# Fitting a nanobody to a STAS/SEC14 domain

The surface this nanobody covers, on a STAS/SEC14 domain-containing protein from Catellatospora, is mostly loops. They run beside an acidic stretch of helix and hydrophobic side chains rising from strands.

Target sequence: MSNSIYHDEYGTISHDGGVGLLELTWSPATDHISEADFKALMARFAQTAEQVPTKYVVVDARDLHHRPDADFDGWYDSNVTPCFDRAGVAKLAVLMRPAEAAEAEPSPEGPATFPTAYFDSMQSVRDWLRTG

Starting nanobody: QVQLVESGGGLVQAGGSLRLSCAASGFTSSSYVVAWFRRAPGKEREFVAAITRLFGGTFYTDSVKGRFTISRDHAKNTVSLQMNSLRPEDTAVYYCAADSGLFPSVSADEYDYWGQGTRVTVSA

The two are predicted to dock like this:
Amino acid sequence: MSNSIYHDEYGTISHDGGVGLLELTWSPATDHISEADFKALMARFAQTAEQVPTKYVVVDARDLHHRPDADFDGWYDSNVTPCFDRAGVAKLAVLMRPAEAAEAEPSPEGPATFPTAYFDSMQSVRDWLRTG
Amino acid sequence: QVQLVESGGGLVQAGGSLRLSCAASGFTSSSYVVAWFRRAPGKEREFVAAITRLFGGTFYTDSVKGRFTISRDHAKNTVSLQMNSLRPEDTAVYYCAADSGLFPSVSADEYDYWGQGTRVTVSA
């Protein structure tokens, strides 16, 4: 059972301590989110992974409409990925809008030591998290 | 200004290979989702392959899986499409497109920047 541990107009952070699942669910309000507010919620999410038992990370991006600045990827590598690595994250899943994107194969992204995979349904996420 | 320029198209016999390149200027390609679309005569543009802005995740339409490989060269600021085992139905104008969102879309309408296209003809 996931419990909401943070909520604002741009998203919700939920945690299921029974399986070590940390989830960020982005809100449709991200249509108008500033880069600063976008980074702030992602940083909070990453820091939360170090504060609660976290083995699996899910980013529900089905309603994410923000287009990040050009420096975002470097910022993510420096400010987000290390938090997940230190927390011992084993898998990161991204849930995207169904019907709009082809699946990618799981692989480590950037400097991460854990694989990332992309899905169009929560059931597919759960199936992948149960493997290996 | 953001510009995308495709190259590498040409005439090839079925079973052959071509490598397309998309050169980006005015931006760092790793900060964009870069996708390849193609348009056969009389048809609309269809999604072929994409590489994510974060970490190089790759996506392919079913008809090209196992035959085409998309890759990014950070030093040259290019995205390439290696096309192997080409078939006559791969004949099309191939376009490079870019979007600053985090994830690829199969919808051409989601991409803000487009190259002029490079023609690929696969003869029987």
């Amino acid at each position: 059972m996931s419990n909401s541990i943070y909520h604002d107009e741009y998203g919700t952070i939920s945690h299921d301590g029974g399986v070590g699942l940390l989830e960020l669910t982005w809100s449709p309000a991200t249509d108008h989110i500033s880069e600063a507010d976008f980074k702030a919620l992602m940083a909070r999410f990453a820091q939360t992974a170090e504060q609660v038992p976290t083995k699996y990370v899910v980013v529900d991006a089905r309603d994410l409409h923000h287009r990040p600045d050009a420096d975002f990827d470097g910022w993510y590598d420096s400010n987000v990925t290390p938090c997940f690595d230190r927390a011992g994250v084993a898998k990161l899943a991204v849930l995207m809008r169904p019907a709009e994107a082809a699946e990618a194969e799981p692989s480590p992204e950037g400097p991460a030591t854990f694989p990332t995979a992309y899905f169009d349904s929560m059931q597919s996420v759960r199936d992948w998290l149960r493997t290996g | 200004q953001v510009q995308l320029v495709e190259s590498g198209g040409g005439l090839v016999q079925a079973g052959g290979s071509l490598r397309l390149s998309c050169a980006a200027s005015g931006f760092t390609s790793s900060s964009y989702v870069v996708a390849w679309f193609r348009r056969a005569p009389g048809k609309e543009r269809e999604f072929v392959a994409a590489i994510t802005r974060l970490f190089g995740g790759t996506f392919y339409t079913d008809s090209v899986k196992g035959r085409f490989t998309i890759s990014r060269d950070h030093a040259k600021n290019t995205v390439s499409l290696q096309m192997n085992s080409l078939r006559p139905e791969d004949t099309a104008v191939y376009y490079c497109a870019a979007d600053s969102g985090l994830f690829p879309s199969v919808s051409a309408d989601e991409y803000d920047y487009w190259g002029q296209g490079t023609r690929v003809t696969v003869s029987a």

All structures and changes in binding here are computed predictions, not measurements. Each design mutates the working design, the best nanobody so far, and target residues are always identified as such.

## 1. Positions 102 and 103

Problem: What do p.Leu102Ile and p.Phe103Tyr do in CDR3?

Solution: The design ranks lower, with no reliable pose. Leu102 originally rests against target Phe38, Pro68 and Phe72, and Phe103 against target Ala61, Val94, Met96 and Tyr118. This greasy patch may dislike altered branching or an added hydroxyl.

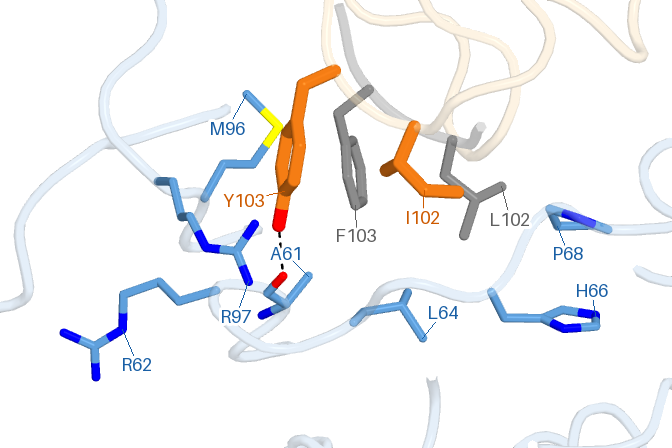
Mutations p.Leu102Ile and p.Phe103Tyr, old side chains gray and new orange, with target Ala61, Pro68 and Met96 in blue. Only one of the repeated predictions is pictured each time, with dashes for its possible hydrogen bonds; a bond that most other predictions lack is treated as absent in the text.

## 2. Positions 53 and 57

Problem: How does CDR2 take p.Arg53Ser with p.Gly57Ala?

Solution: The modelled interaction gets weaker, and placement becomes uncertain. Arg53 forms a salt bridge with target Asp73 and hydrogen bonds to the target backbone at Pro68 and Asp69, probably beyond serine's reach. Gly57 only grazes target Glu109.

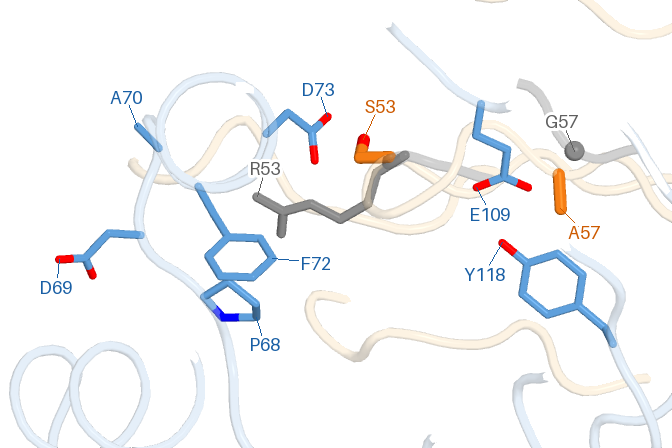
Mutations p.Arg53Ser and p.Gly57Ala with target Pro68, Asp73 and Glu109.

## 3. Positions 105 and 106

Problem: What follows from enlarging CDR3 side chains through p.Ser105Thr and p.Val106Ile?

Solution: The ranking holds, and neither is kept. Ile106 lacks valine's backbone hydrogen bond to target Glu100 but lies against target Ala99 and Glu100. Position 105 stays peripheral.

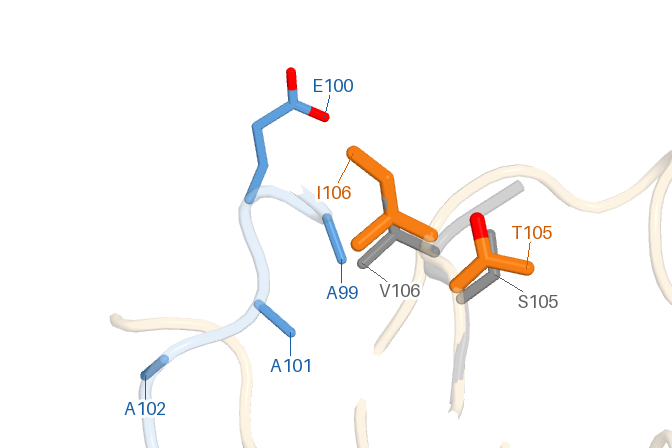
Mutations p.Ser105Thr and p.Val106Ile beside target Ala99 and Glu100.

## 4. Positions 30 and 59

Problem: How do p.Ser30Ile in CDR1 and p.Phe59Val in CDR2 fare?

Solution: They rank lower, without a dependable pose. Ser30 hardly reaches target Asp73, whereas Phe59 covers target Met96, Ala102, Ala104 and Tyr118. Losing the ring could matter, though neither mutation is isolated.

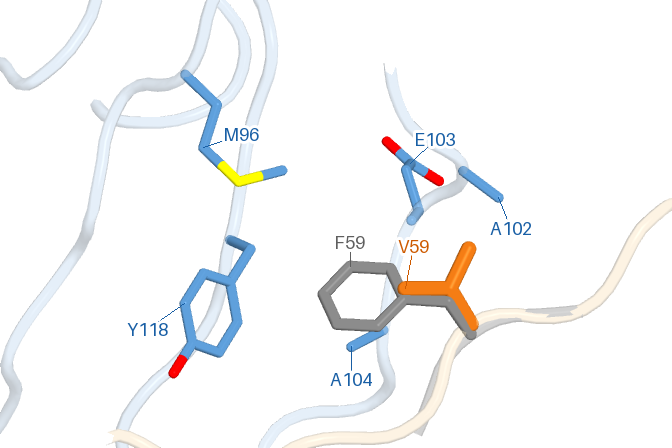
Mutation p.Phe59Val, laid onto the earlier pose, near target Met96 and Tyr118.

## 5. Positions 53 and 100

Problem: What about two lysines, p.Arg53Lys and p.Ser100Lys?

Solution: Predicted binding weakens, and no convincing pose emerges. Lysine keeps Arg53's charge but lacks its forked hydrogen-bonding head. Ser100 adjoins target Arg67, so lysine there might also be repelled.

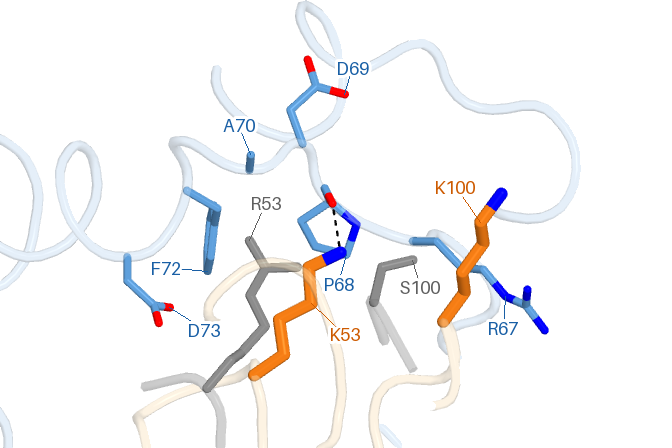
Mutations p.Arg53Lys and p.Ser100Lys with target Arg67 and Asp73.

## 6. Position 53

Problem: What does p.Arg53Ser do alone?

Solution: It ranks lower, again with uncertain placement. Removing the arginine is enough, suggesting that its bonds to target Asp73 and the neighbouring loop anchor the nanobody.

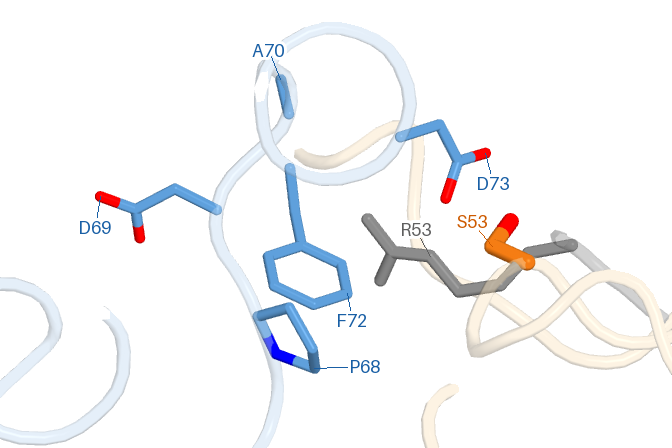
Mutation p.Arg53Ser near target Pro68, Asp69 and Asp73.

## 7. Positions 54 and 55

Problem: What happens when p.Leu54Arg and p.Phe55His make CDR2 more polar?

Solution: The modelled interaction gets stronger, making this the working design. Leu54 leans on target Phe72 and Asp73; Arg54 keeps the latter contact and pairs with target Asp77, plausibly suiting the acidic helix. His55 gives up phenylalanine's packing on target Tyr76, Asp77, Glu109 and Gly110. Elsewhere, binder Asp112 gains a salt bridge to target Arg67, while Ser31 leaves target Ala70.

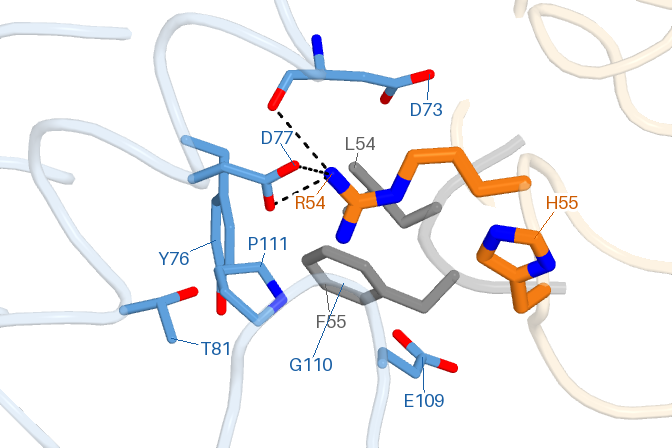
Mutations p.Leu54Arg and p.Phe55His with target Asp73, Asp77 and Glu109.

## 8. Positions 56 and 99

Problem: Where do p.Gly56Asn and p.Asp99Tyr lead?

Solution: To about the same rank, so neither stays. Position 99 trades its salt bridge with target Arg67 for packing. New bridges, from binder Glu110 to that arginine and Arg54 to target Asp73, may compensate. Asn56 merely brushes target Ala104.

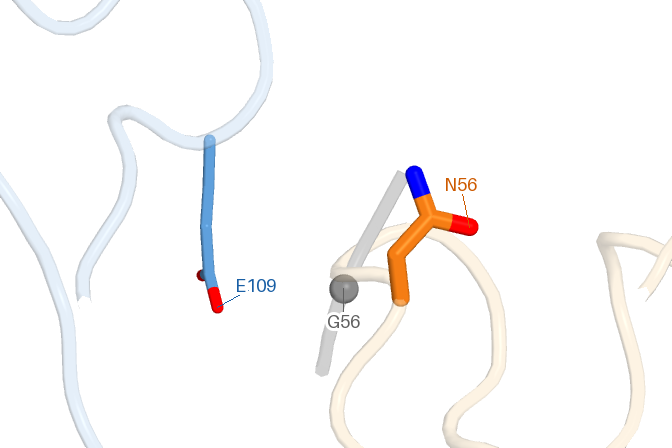
Mutation p.Gly56Asn beside target Glu109.

## 9. Position 57

Problem: What is the effect of p.Gly57Ala by itself?

Solution: Predicted binding is essentially unchanged. Glycine scarcely meets the target, while alanine's methyl reaches target Tyr118, but the working design stands.

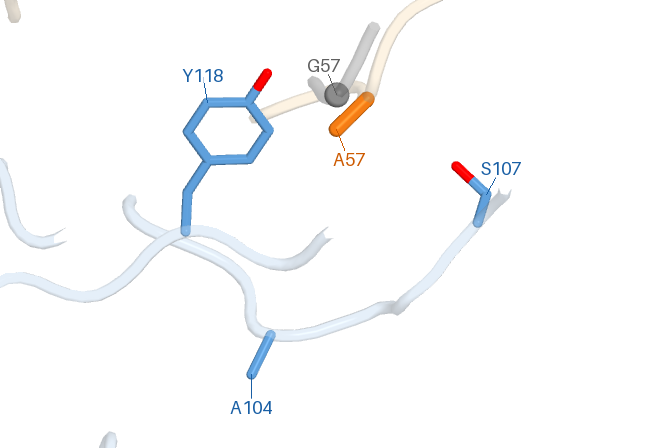
Mutation p.Gly57Ala near target Ala104 and Tyr118.

## 10. Positions 54 and 103

Problem: How do the smaller side chains of p.Arg54Gly and p.Phe103Leu compare?

Solution: They rank about level and are set aside. Gly54 loses the bridge to target Asp77, and Leu103 keeps target Val94 and Tyr118 but not Ala61 or Met96. Binder Ser31 regains target Ala70, so gains and losses may cancel.

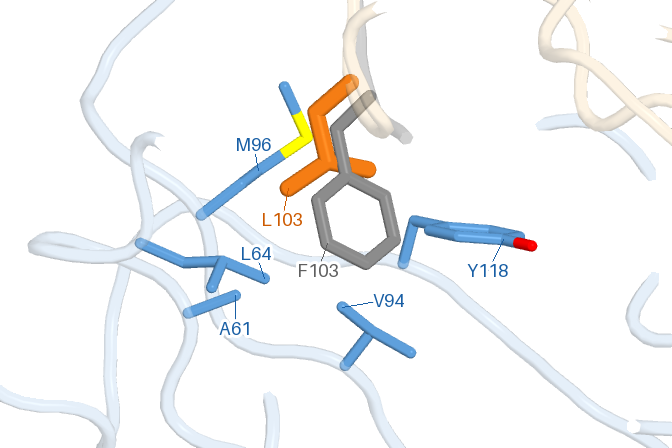
Mutation p.Phe103Leu among target Val94, Met96 and Tyr118.

## 11. Positions 52 and 58

Problem: What comes of p.Thr52Met and p.Thr58Ile in CDR2?

Solution: The ranking hardly moves, and both marginally contacting threonines stay. Met52 reaches target Tyr118 and Ile58 makes a backbone hydrogen bond with target Glu103, but Leu102 loses target Phe38, perhaps offsetting them.

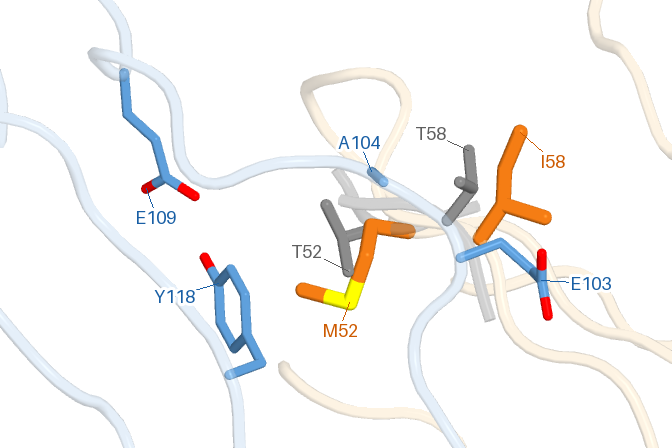
Mutations p.Thr52Met and p.Thr58Ile with target Glu103 and Tyr118.

## 12. Positions 53 and 54

Problem: How do adjacent tyrosines, p.Arg53Tyr and p.Arg54Tyr, perform?

Solution: The modelled interaction gets far weaker, with no trustworthy pose. Neutral rings cannot reproduce the arginines' salt bridges to target Asp73 and Asp77, though this pair cannot separate the two effects.

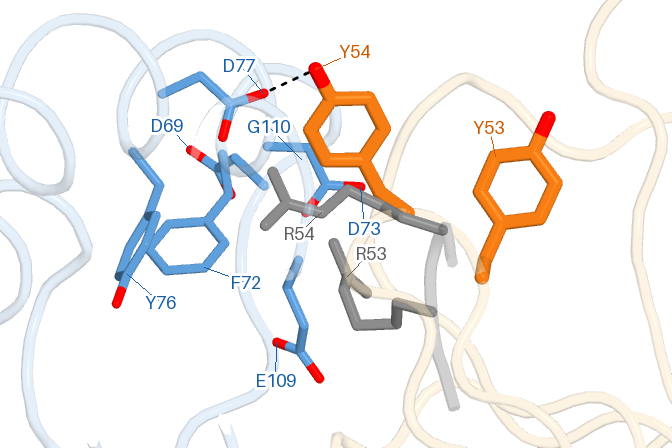
Mutations p.Arg53Tyr and p.Arg54Tyr beside target Asp73 and Asp77.

## 13. Positions 57 and 103

Problem: What if p.Gly57Ala joins p.Phe103Leu?

Solution: The pair ranks higher and becomes the working design. Both new side chains touch target Tyr118, Leu103 retains target Val94, and binder Asp99 now nestles against target Arg67. Since Ala57 alone changes little, leucine appears to help in this setting, despite covering less than phenylalanine.

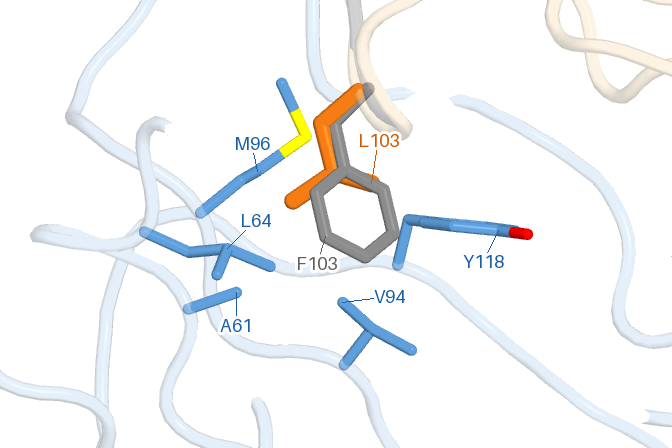
Mutation p.Phe103Leu with target Ala61, Val94 and Tyr118.

## 14. Positions 59 and 110

Problem: What do p.Phe59Val and p.Glu110Asp change?

Solution: This design ranks lower. Val59 touches target Pro98 instead of spanning target Met96, Ala101, Ala102 and Tyr118. In CDR3, Asp110 preserves the backbone hydrogen bond to target Arg67, so the missing ring is a plausible but unisolated cause.

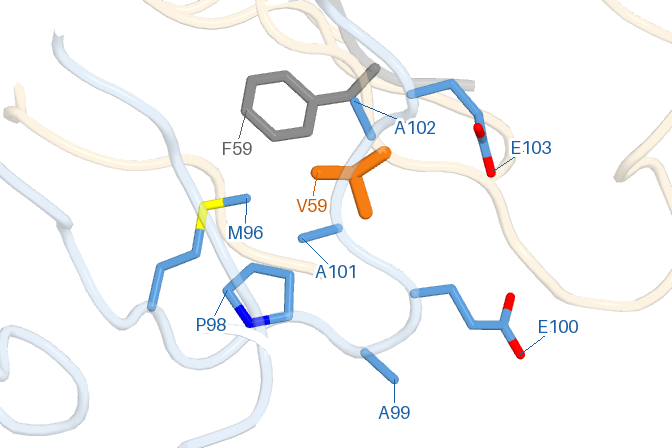
Mutation p.Phe59Val near target Met96, Pro98 and Ala101.

## 15. Position 54

Problem: How does p.Arg54Tyr behave on its own?

Solution: The modelled interaction gets far stronger, and the mutation is kept. Tyr54 stays against target Asp73 but forfeits the bridge to target Asp77, so its own contacts do not explain the gain. It may seat its neighbours better: Arg53 recovers hydrogen bonds to the backbone of target Pro68 and Asp69, and Ser31 returns to target Ala70.

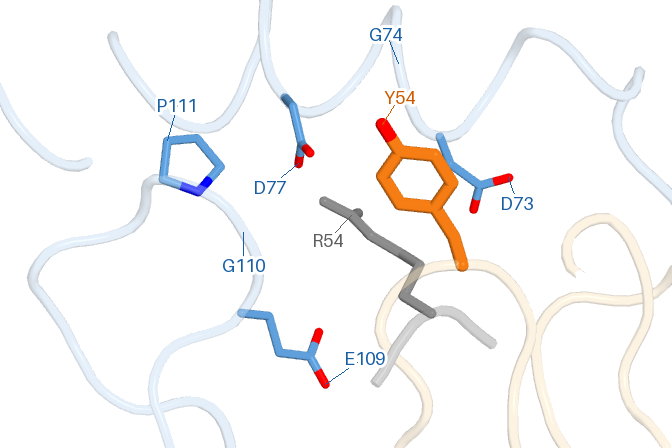
Mutation p.Arg54Tyr beside target Asp73 and Asp77.

## What this target wants

Design 15 is the best overall, ranking far above the start with a confidently predicted interface. It carries p.Leu54Tyr, p.Phe55His, p.Gly57Ala and p.Phe103Leu.

Final nanobody: QVQLVESGGGLVQAGGSLRLSCAASGFTSSSYVVAWFRRAPGKEREFVAAITRYHGATFYTDSVKGRFTISRDHAKNTVSLQMNSLRPEDTAVYYCAADSGLLPSVSADEYDYWGQGTRVTVSA

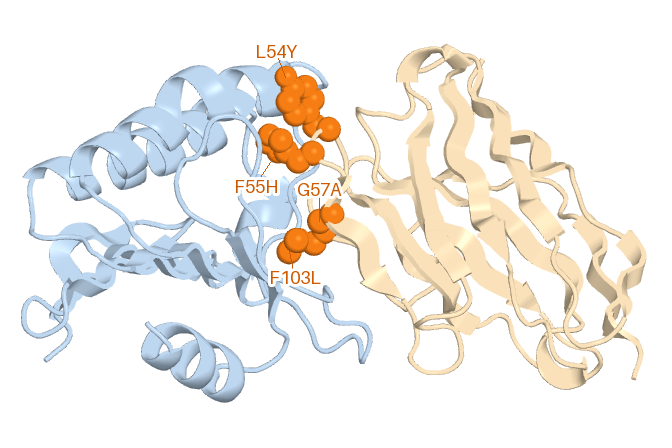
The final complex, target pale blue and binder pale orange, with side chains that differ from the start as orange spheres.

On the polar side, the predictions favor arginine at binder position 53, linking target Asp73 to the nearby loop backbone, with tyrosine beside it at 54. His55 ends up hydrogen-bonded to target Asp77, while acidic side chains at binder positions 99 and 112 pair with target Arg67, though none of these is tested alone.

On the hydrophobic side, they favor binder Leu102 against target Pro68 and Phe72, and a small Ala57, aromatic Phe59 and aliphatic Leu103 over the patch formed by target Val94, Met96 and Tyr118.

They argue most clearly against replacing Arg53. Paired mutations also caution against shrinking Phe59 to valine and against combining Ile102 with Tyr103. Extra bulk at binder positions 52, 56, 58, 105 and 106 brings no predicted gain in the combinations tried.